Nanobody replacements against a Dorea AcrIIA9 family protein

The target is a Cas9 inhibitor AcrIIA9 family protein from Dorea, or possibly one domain of it.

Target sequence: MYKVFGQMDTEELNACAKGLREEGDNDRIKLLAKENGIPDFFADMFIENGEEFTDPMTAAMGKLDIEAAEYKNNQIPVEPIIDFLKAECTNEDFAVRVRHRTKSVQECMKKIEANCKKIQKDTGKHYVADMVVFNWAKDYFKEA

Starting nanobody, numbered sequentially: EVQLVESGGGLVQAGGSLRLSCVASGINAMLIYAAWYRQPPGNERDWVATIGIKRTYYADSVKGRFTVSRDNAKNTLYLQMNSLEPEDTATYYCWDLDKEIWGQGTLVTVSS

Folding the sequences together gives this model.
């Protein structure tokens, strides 16, 4: 993931896409969208009609999808957490935080796992409510 | 599995209006990005309109006449079609850009 272009925020994605368009490199614009989970339709609109390449909310949802696809072999299912986080990305301030390069789905899941292990060790409980887990995921991305 | 079901098609006279609905159902059903396409009789499927998070997009042939909208609480995409013309006659399909799935379609017939 992020093999050709590296990790970028929304402003960097838009600047990169503009530079590629100035070079006439439509294939790399489509690759940039694919690597960042941006639907192909929006890359086409950028190429054909001069529309904006992406925005903070679309870019955040794309990051969550790309990084979740690489997340494997875990005791905690990632998909419900990603679905919750994607719903939260309709808030622009949260979306900007999700796209920050110091944040990742992998580190989010590690913190959730650590929290679950601590509760089990401290209380003996083997169950944590879904909304508690979802709030931990949201808090991970909100924190600086 | 997510399924998309369109409704609201029918027969209408030129100059009339119709409102199409596309309801998403199933586990994790959410219409994050969605589009309307149409297939006129004997022709290929053409793009009509797309709704993203922030913006809406329209084919030139429908700008000013059609409006796409979404009700997130109901997982429903709408297409309001005004000033209908016989050339708008087609089967209209809903497309989920995120999950890449099609609905079954709803037929719109516009008579002169």
């Amino acid at each position: 993931m992020y093999k050709v272009f590296g990790q970028m925020d929304t402003e960097e994605l838009n600047a990169c896409a503009k530079g590629l368009r100035e070079e006439g490199d439509n294939d790399r614009i489509k690759l940039l969208a694919k690597e960042n989970g941006i639907p192909d339709f929006f890359a086409d609109m950028f190429i054909e009609n001069g529309e904006e390449f992406t925005d903070p909310m679309t870019a955040a949802m794309g990051k969550l999808d790309i990084e979740a696809a690489e997340y494997k072999n875990n005791q905690i299912p990632v998909e419900p957490i990603i679905d919750f986080l994607k719903a939260e990305c309709t808030n622009e301030d949260f979306a900007v935080r999700v796209r920050h390069r110091t944040k990742s789905v992998q580190e989010c899941m590690k913190k959730i796992e650590a929290n679950c292990k601590k509760i089990q060790k401290d209380t003996g409980k083997h169950y944590v409510a879904d909304m508690v887990v979802f709030n931990w995921a949201k808090d991970y991305f909100k924190e600086a | 599995e997510v399924q998309l079901v369109e409704s609201g098609g029918g027969l209408v006279q030129a100059g009339g209006s119709l409102r199409l609905s596309c309801v998403a159902s199933g586990i994790n059903a959410m219409l994050i990005y969605a589009a309307w396409y149409r297939q006129p009789p004997g022709n290929e499927r053409d793009w009509v309109a797309t709704i993203g998070i922030k913006r809406t997009y329209y084919a030139d042939s429908v700008k000013g006449r059609f409006t796409v909208s979404r009700d997130n609480a109901k997982n429903t995409l709408y297409l309001q079609m005004n000033s209908l013309e016989p050339e708008d006659t087609a089967t209209y399909y809903c497309w989920d850009l995120d999950k890449e799935i099609w609905g079954q379609g709803t037929l719109v017939t516009v008579s002169s």

Every structure and binding outcome here comes from computation rather than experiment.

The Thr50Ile and Ile53Leu mutant, changed in CDR2, was predicted to engage the target far less strongly than the starting design, which remained the current lead. Ile50 still met the target's Phe41 and Leu53 its Met57 and Met61, but the binder's Leu97 lost Phe41. The altered shapes may have shifted the fit, though these contacts hardly explain so large a drop.

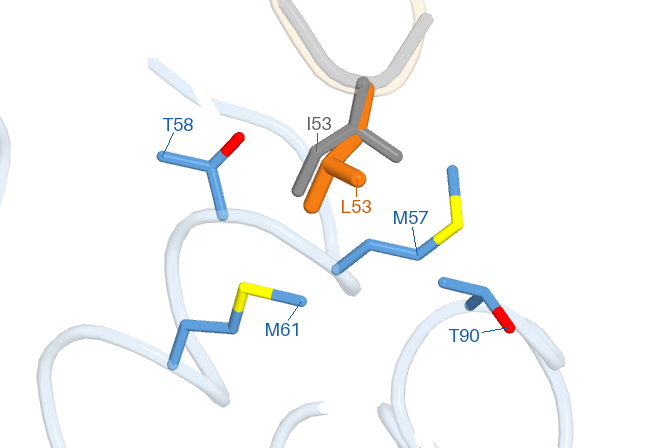
Ile53Leu near the target's Met57 and Met61, with the old side chain gray, the new one orange and target residues blue. Each close-up shows one of several predicted models, with close polar atoms joined by dashes; some don't hold up in repeat predictions, and the text doesn't count them.

Under Asn28Lys in CDR1 and Tyr57His in CDR2, predicted affinity fell steeply. Asn28 had touched the target's Asp83, while Tyr57 had lain against its Phe41, Phe42, Met45 and Glu51. The mutant could not be placed reliably, so its contacts are unknown, but a smaller, more polar histidine would plausibly cover that greasy patch less well.

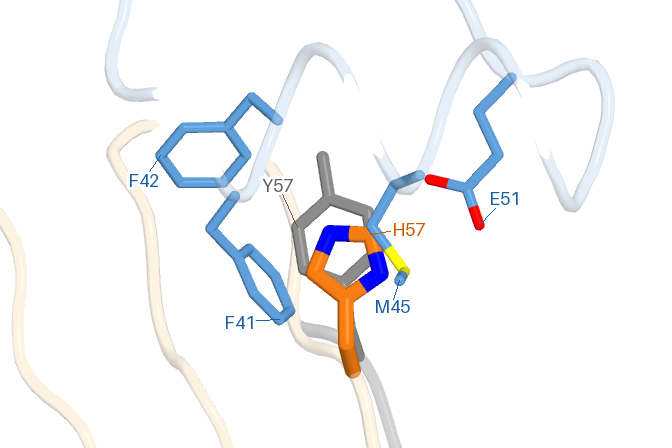
Tyr57His near the target's Phe41, Phe42, Met45 and Glu51.

Tyr57Arg with Asp98Glu in CDR3 was predicted to reduce affinity greatly against the current lead. Asp98 had formed a salt bridge with the target's Lys86 while sitting near its similarly charged Asp65. No dependable binding mode emerged. Glutamate kept the negative charge on a longer arm, and arginine brought a charge to a largely nonpolar patch; either could have hurt.

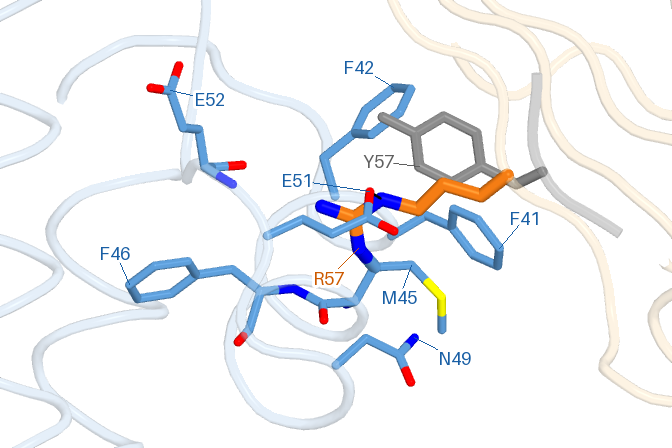
Tyr57Arg near the target's Phe41, Phe42, Met45 and Glu51.

The Leu97Asn and Asp98Thr mutant bound far less strongly than the current lead in the prediction, with its placement uncertain. These CDR3 replacements removed both the leucine touching the target's Phe41 and the charge paired with its Lys86. A polar amide seems a poor partner for a phenyl ring, but the effects could not be separated.

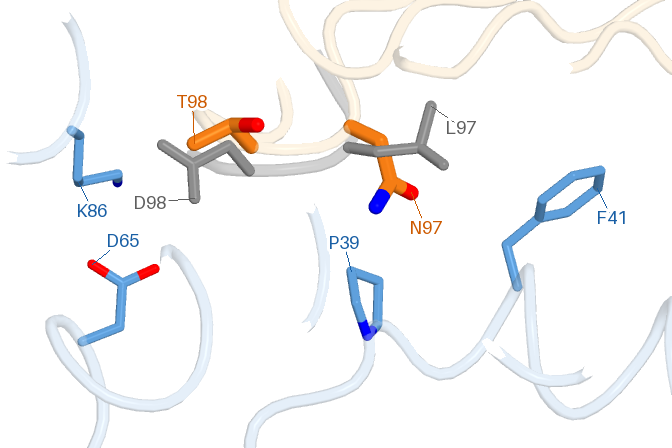
Leu97Asn and Asp98Thr near the target's Pro39, Phe41, Asp65 and Lys86.

With Arg55Tyr and Tyr57Lys, both in CDR2, modelled affinity dropped sharply. Arg55 had made a salt bridge to the target's Glu51, which neutral tyrosine cannot do, and lysine offered no ring to the target's phenylalanines. These are inferences from chemistry, as the complex was too uncertain to read.

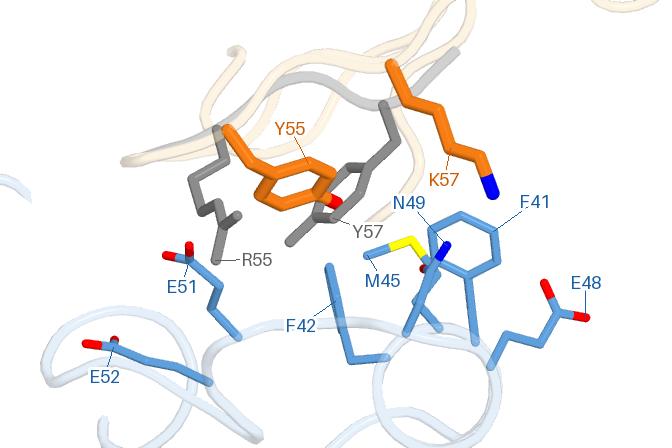
Tyr57Lys and Arg55Tyr near the target's Phe41, Phe42, Met45 and Glu51.

Tyr57Asn plus Leu97Phe was predicted to weaken binding severely relative to the current lead, and gave no trustworthy arrangement. Both original residues had touched the target's Phe41. Asparagine probably left much of that patch uncovered, and a bulkier ring at binder position 97 did not rescue the pair.

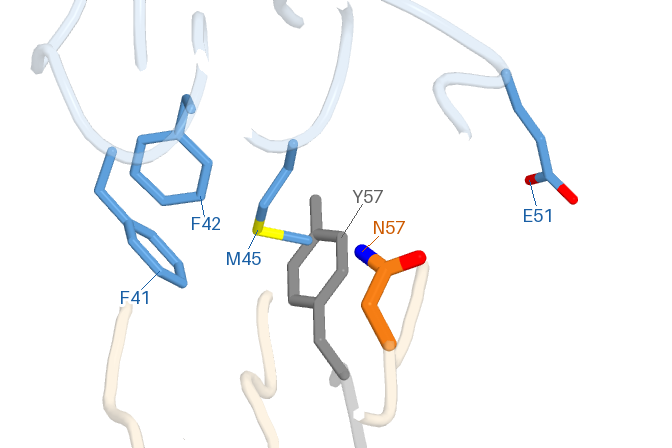
Tyr57Asn near the target's Phe41, Phe42, Met45 and Glu51.

The Lys54Tyr and Leu97Val mutant was computed to hold the target much less tightly than the current lead, without a clear docking position. Lys54 in CDR2 had rested against the target's Asp55 and Met57, a sensible place for a positive tip on a hydrocarbon stem. Tyrosine gave up that charge, and the shorter valine may have struggled to reach the target's Phe41.

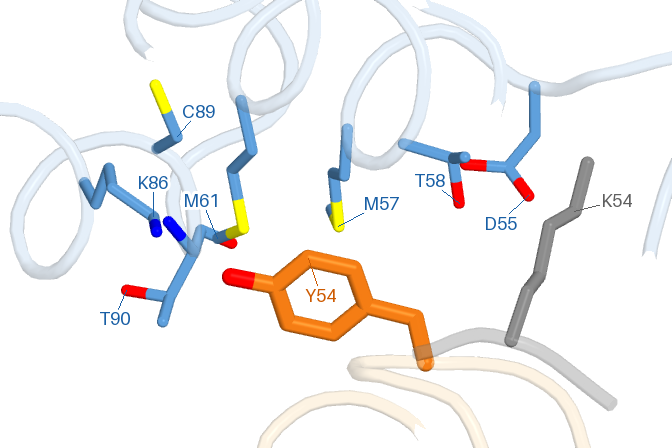
Lys54Tyr near the target's Asp55, Met57 and Met61.

Under Arg55Tyr and Tyr57Arg, expected affinity moved far downward. This exchange preserved the loop's composition but produced no credible complex. Position seems to matter, since the current lead had its charge by the target's Glu51 and its ring on the target's Phe41, Phe42 and Met45.

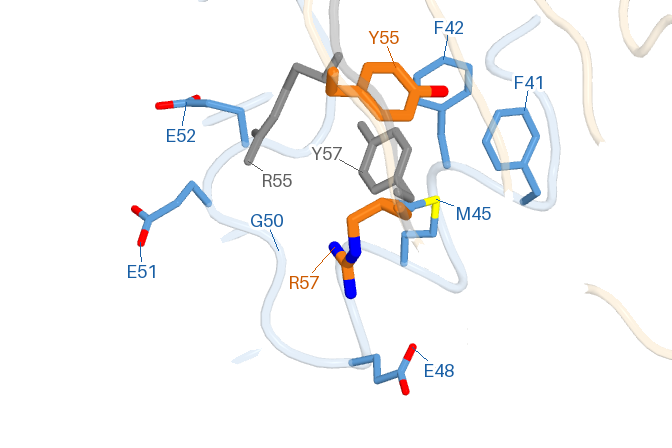
Tyr57Arg and Arg55Tyr near the target's Phe41, Phe42, Met45 and Glu51.

Asn28Lys with Asp98His was predicted to reduce affinity compared with the current lead. Lys28 found no lasting partner, although asparagine there had touched the target's acidic Asp83. His98 lost the salt bridge to the target's Lys86, instead touching its Pro39 and Met61 and hydrogen bonding to its Asp65. Those gains apparently did not cover the losses.

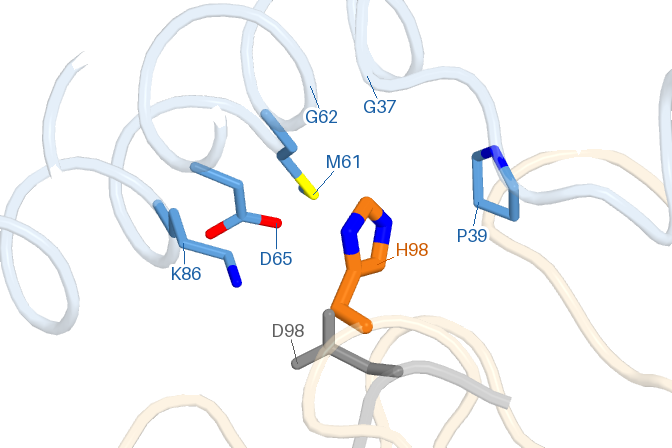
Asp98His near the target's Pro39, Met61, Asp65 and Lys86.

The Tyr33Lys and Asp98Glu mutant was modelled as binding far more weakly than the current lead. Tyr33 in CDR1 had nestled against the target's Pro39, Phe42 and Thr58. The new interface was unresolved, but burying lysine among those uncharged residues would likely be costly, and the longer acid may have contributed.

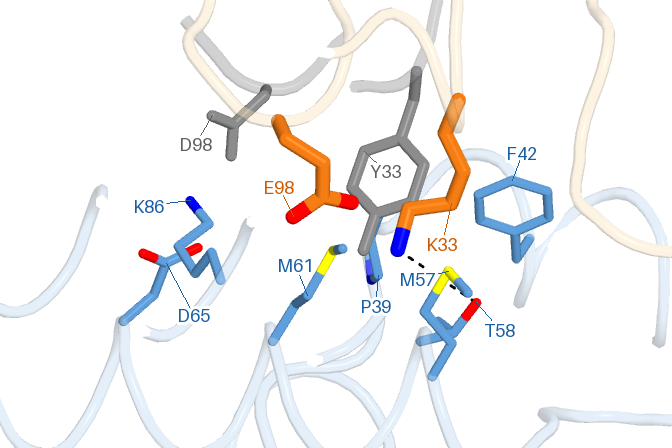
Tyr33Lys and Asp98Glu near the target's Pro39, Phe42, Thr58, Asp65 and Lys86.

With Lys54Gln and Tyr57Arg, computed affinity fell a long way, and the binder had no reliable placement. Glutamine removed the positive charge beside the target's Asp55, while arginine again displaced the ring from the target's Phe41 patch. The recurring losses cast suspicion on replacing the binder's Tyr57, although it was never changed alone.

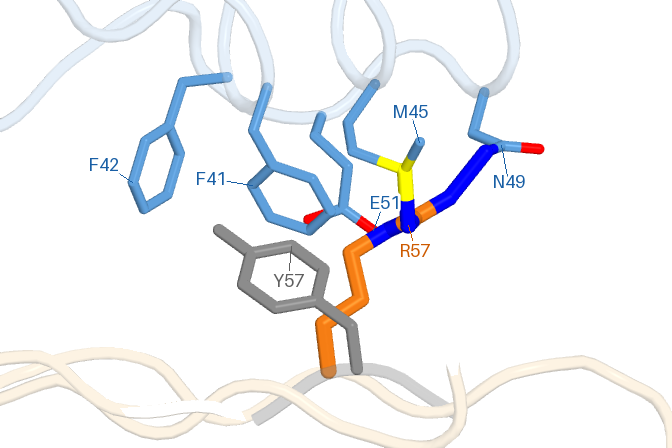
Tyr57Arg near the target's Phe41, Phe42, Met45 and Glu51.

Asn28Tyr with Leu97Gln was predicted to cut affinity heavily versus the current lead. Tyr28 kept the target's Asp83 and added its Pro80 and Phe134, but Gln97 only grazed its Pro39 and Phe41. The binder's Asp98 also came near the target's Asp83. Poorer nonpolar contact and added repulsion may have outweighed the tyrosine's extra reach.

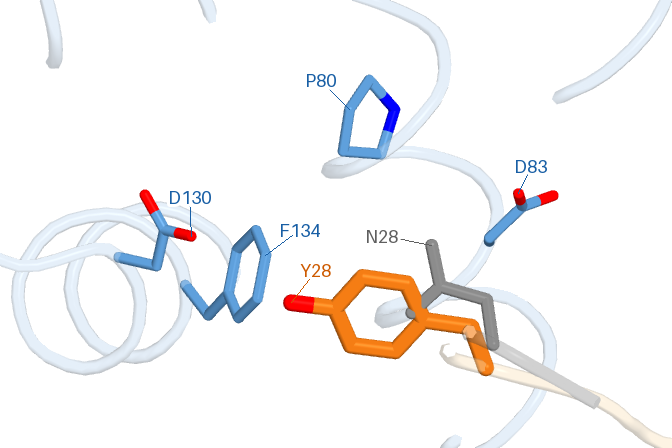
Asn28Tyr near the target's Pro80, Asp83 and Phe134, with the old binder laid onto the new pose.

The Asn28His and Ile32Tyr mutant, changed in CDR1, was predicted to engage the target more strongly than the current lead. His28 added a hydrogen bond to the existing contact with the target's Asp83 and reached its Glu79. Tyr32 kept isoleucine's contact with the target's Met61, extended to its Lys86 and hydrogen bonded to its Ala87 backbone. The binder's Arg55 also gained contact and a backbone hydrogen bond with the target's Glu52. Rings with polar groups seem to suit this partly charged surface, and both replacements were carried forward.

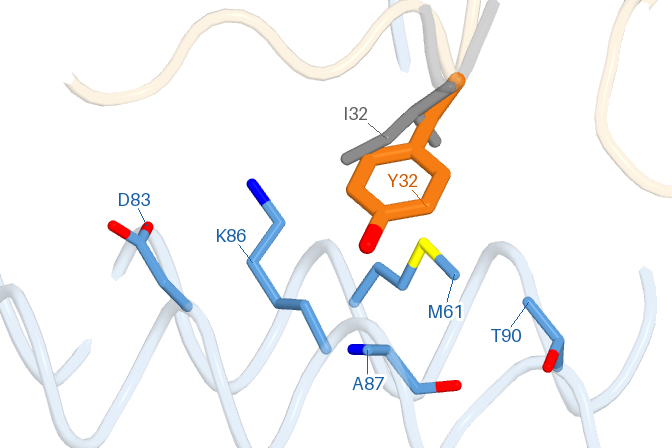
Ile32Tyr near the target's Met61, Lys86 and Ala87.

Under Tyr33Phe and Asp98Thr, predicted affinity moved upward. Phe33 retained the target's Pro39, Phe42 and Thr58 and added its Met61. In the current lead, Asp98 had sat near the target's Asp65 and no longer bridged to its Lys86; neutral Thr98 merely brushed its Pro39. The binder's Leu97 gained the target's Pro39, while Arg55 lost its side-on contact with the target's Glu52. Shedding a hydroxyl in a nonpolar spot and relieving repulsion could both have helped. This mutant became the current lead, which suggests Leu97Asn was the larger problem when it accompanied Asp98Thr.

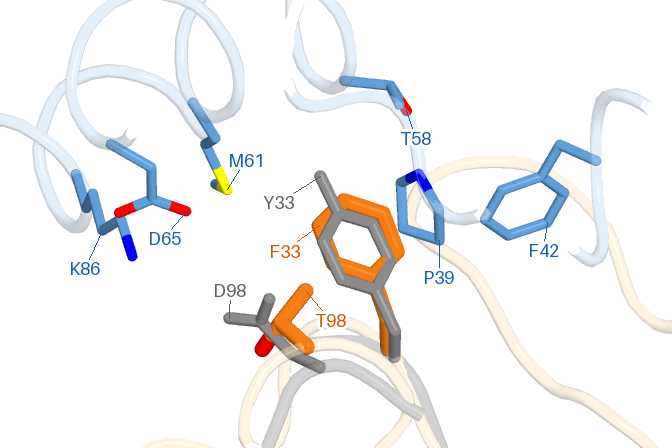
Tyr33Phe and Asp98Thr near the target's Pro39, Phe42, Met61 and Asp65.

Phe33Leu with Thr98Asn was predicted to lower affinity against the current lead, which was kept. Leu33 held only the target's Phe42, and Asn98 skimmed its Gly37, Pro39, Gly62 and Asp65. The binder's Tyr32 gained the target's Thr90 but lost its hydrogen bond, Tyr57 lost the target's Glu51, and the binder's Lys99 approached the target's similarly charged Lys86. Leucine may have been too small to fill the ring's place.

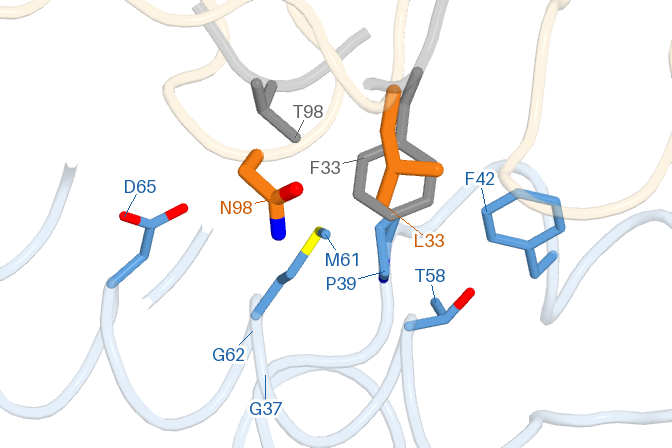
Phe33Leu and Thr98Asn near the target's Pro39, Phe42, Met61 and Asp65.

The Met30Asn and Ile53Pro mutant bound more strongly than the current lead in the prediction, and succeeded it. CDR1 position 30 had no consistent target contact before or after, and Pro53 touched the target's Met57 and Met61 as isoleucine had. The binder's Lys54 gained a salt bridge to the target's Glu92, while Tyr32 lost its hydrogen bond to the target's Ala87 and Leu97 lost contact with the target's Phe42. Proline may have set the loop favorably, but neither replacement was isolated.

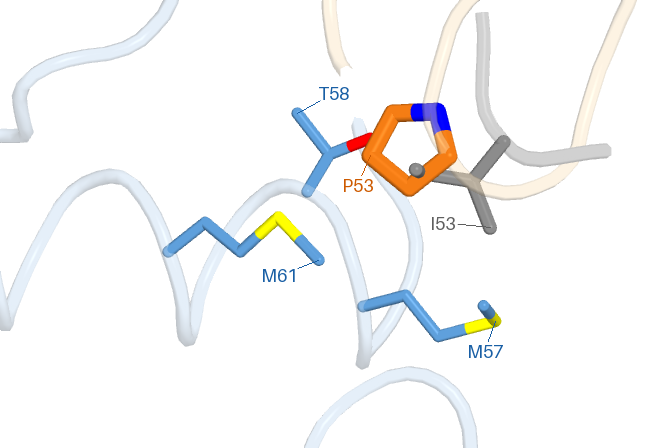
Ile53Pro near the target's Met57, Thr58 and Met61.

That mutant was the best overall, with a confidently modelled interface and far better predicted binding than the start. It carried Asn28His, Met30Asn, Ile32Tyr, Tyr33Phe, Ile53Pro and Asp98Thr.

Final sequence: EVQLVESGGGLVQAGGSLRLSCVASGIHANLYFAAWYRQPPGNERDWVATIGPKRTYYADSVKGRFTVSRDNAKNTLYLQMNSLEPEDTATYYCWDLTKEIWGQGTLVTVSS

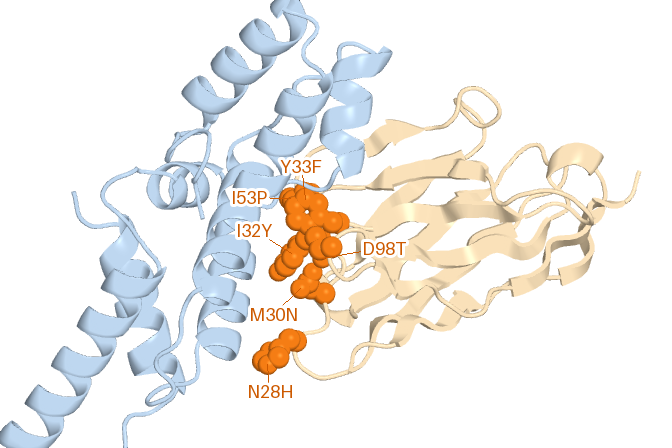
The final complex, with the target pale blue, the binder pale orange and side chains that differ from the start as orange spheres.

The predictions favor covering the target's nonpolar Pro39, Phe41, Phe42, Met45, Met57 and Met61. On the binder, that meant aromatic rings at 33 and 57, leucine at 97, proline at 53, and framework Trp47 with Thr50 beside the target's Phe41. Around that core, they favor the binder's His28 by the target's Asp83, Tyr32 by its Met61 and Lys86, Lys54 by its Glu92, Arg55 by its Glu52 and Asp55, and a small neutral threonine at binder position 98. Since every replacement came in a pair, these preferences are inferred. The predictions argue against charged or smaller side chains at binder positions 33 and 57, replacing Leu97, stripping the positive charges from 54 and 55, and leaving an acid near the target's Asp65.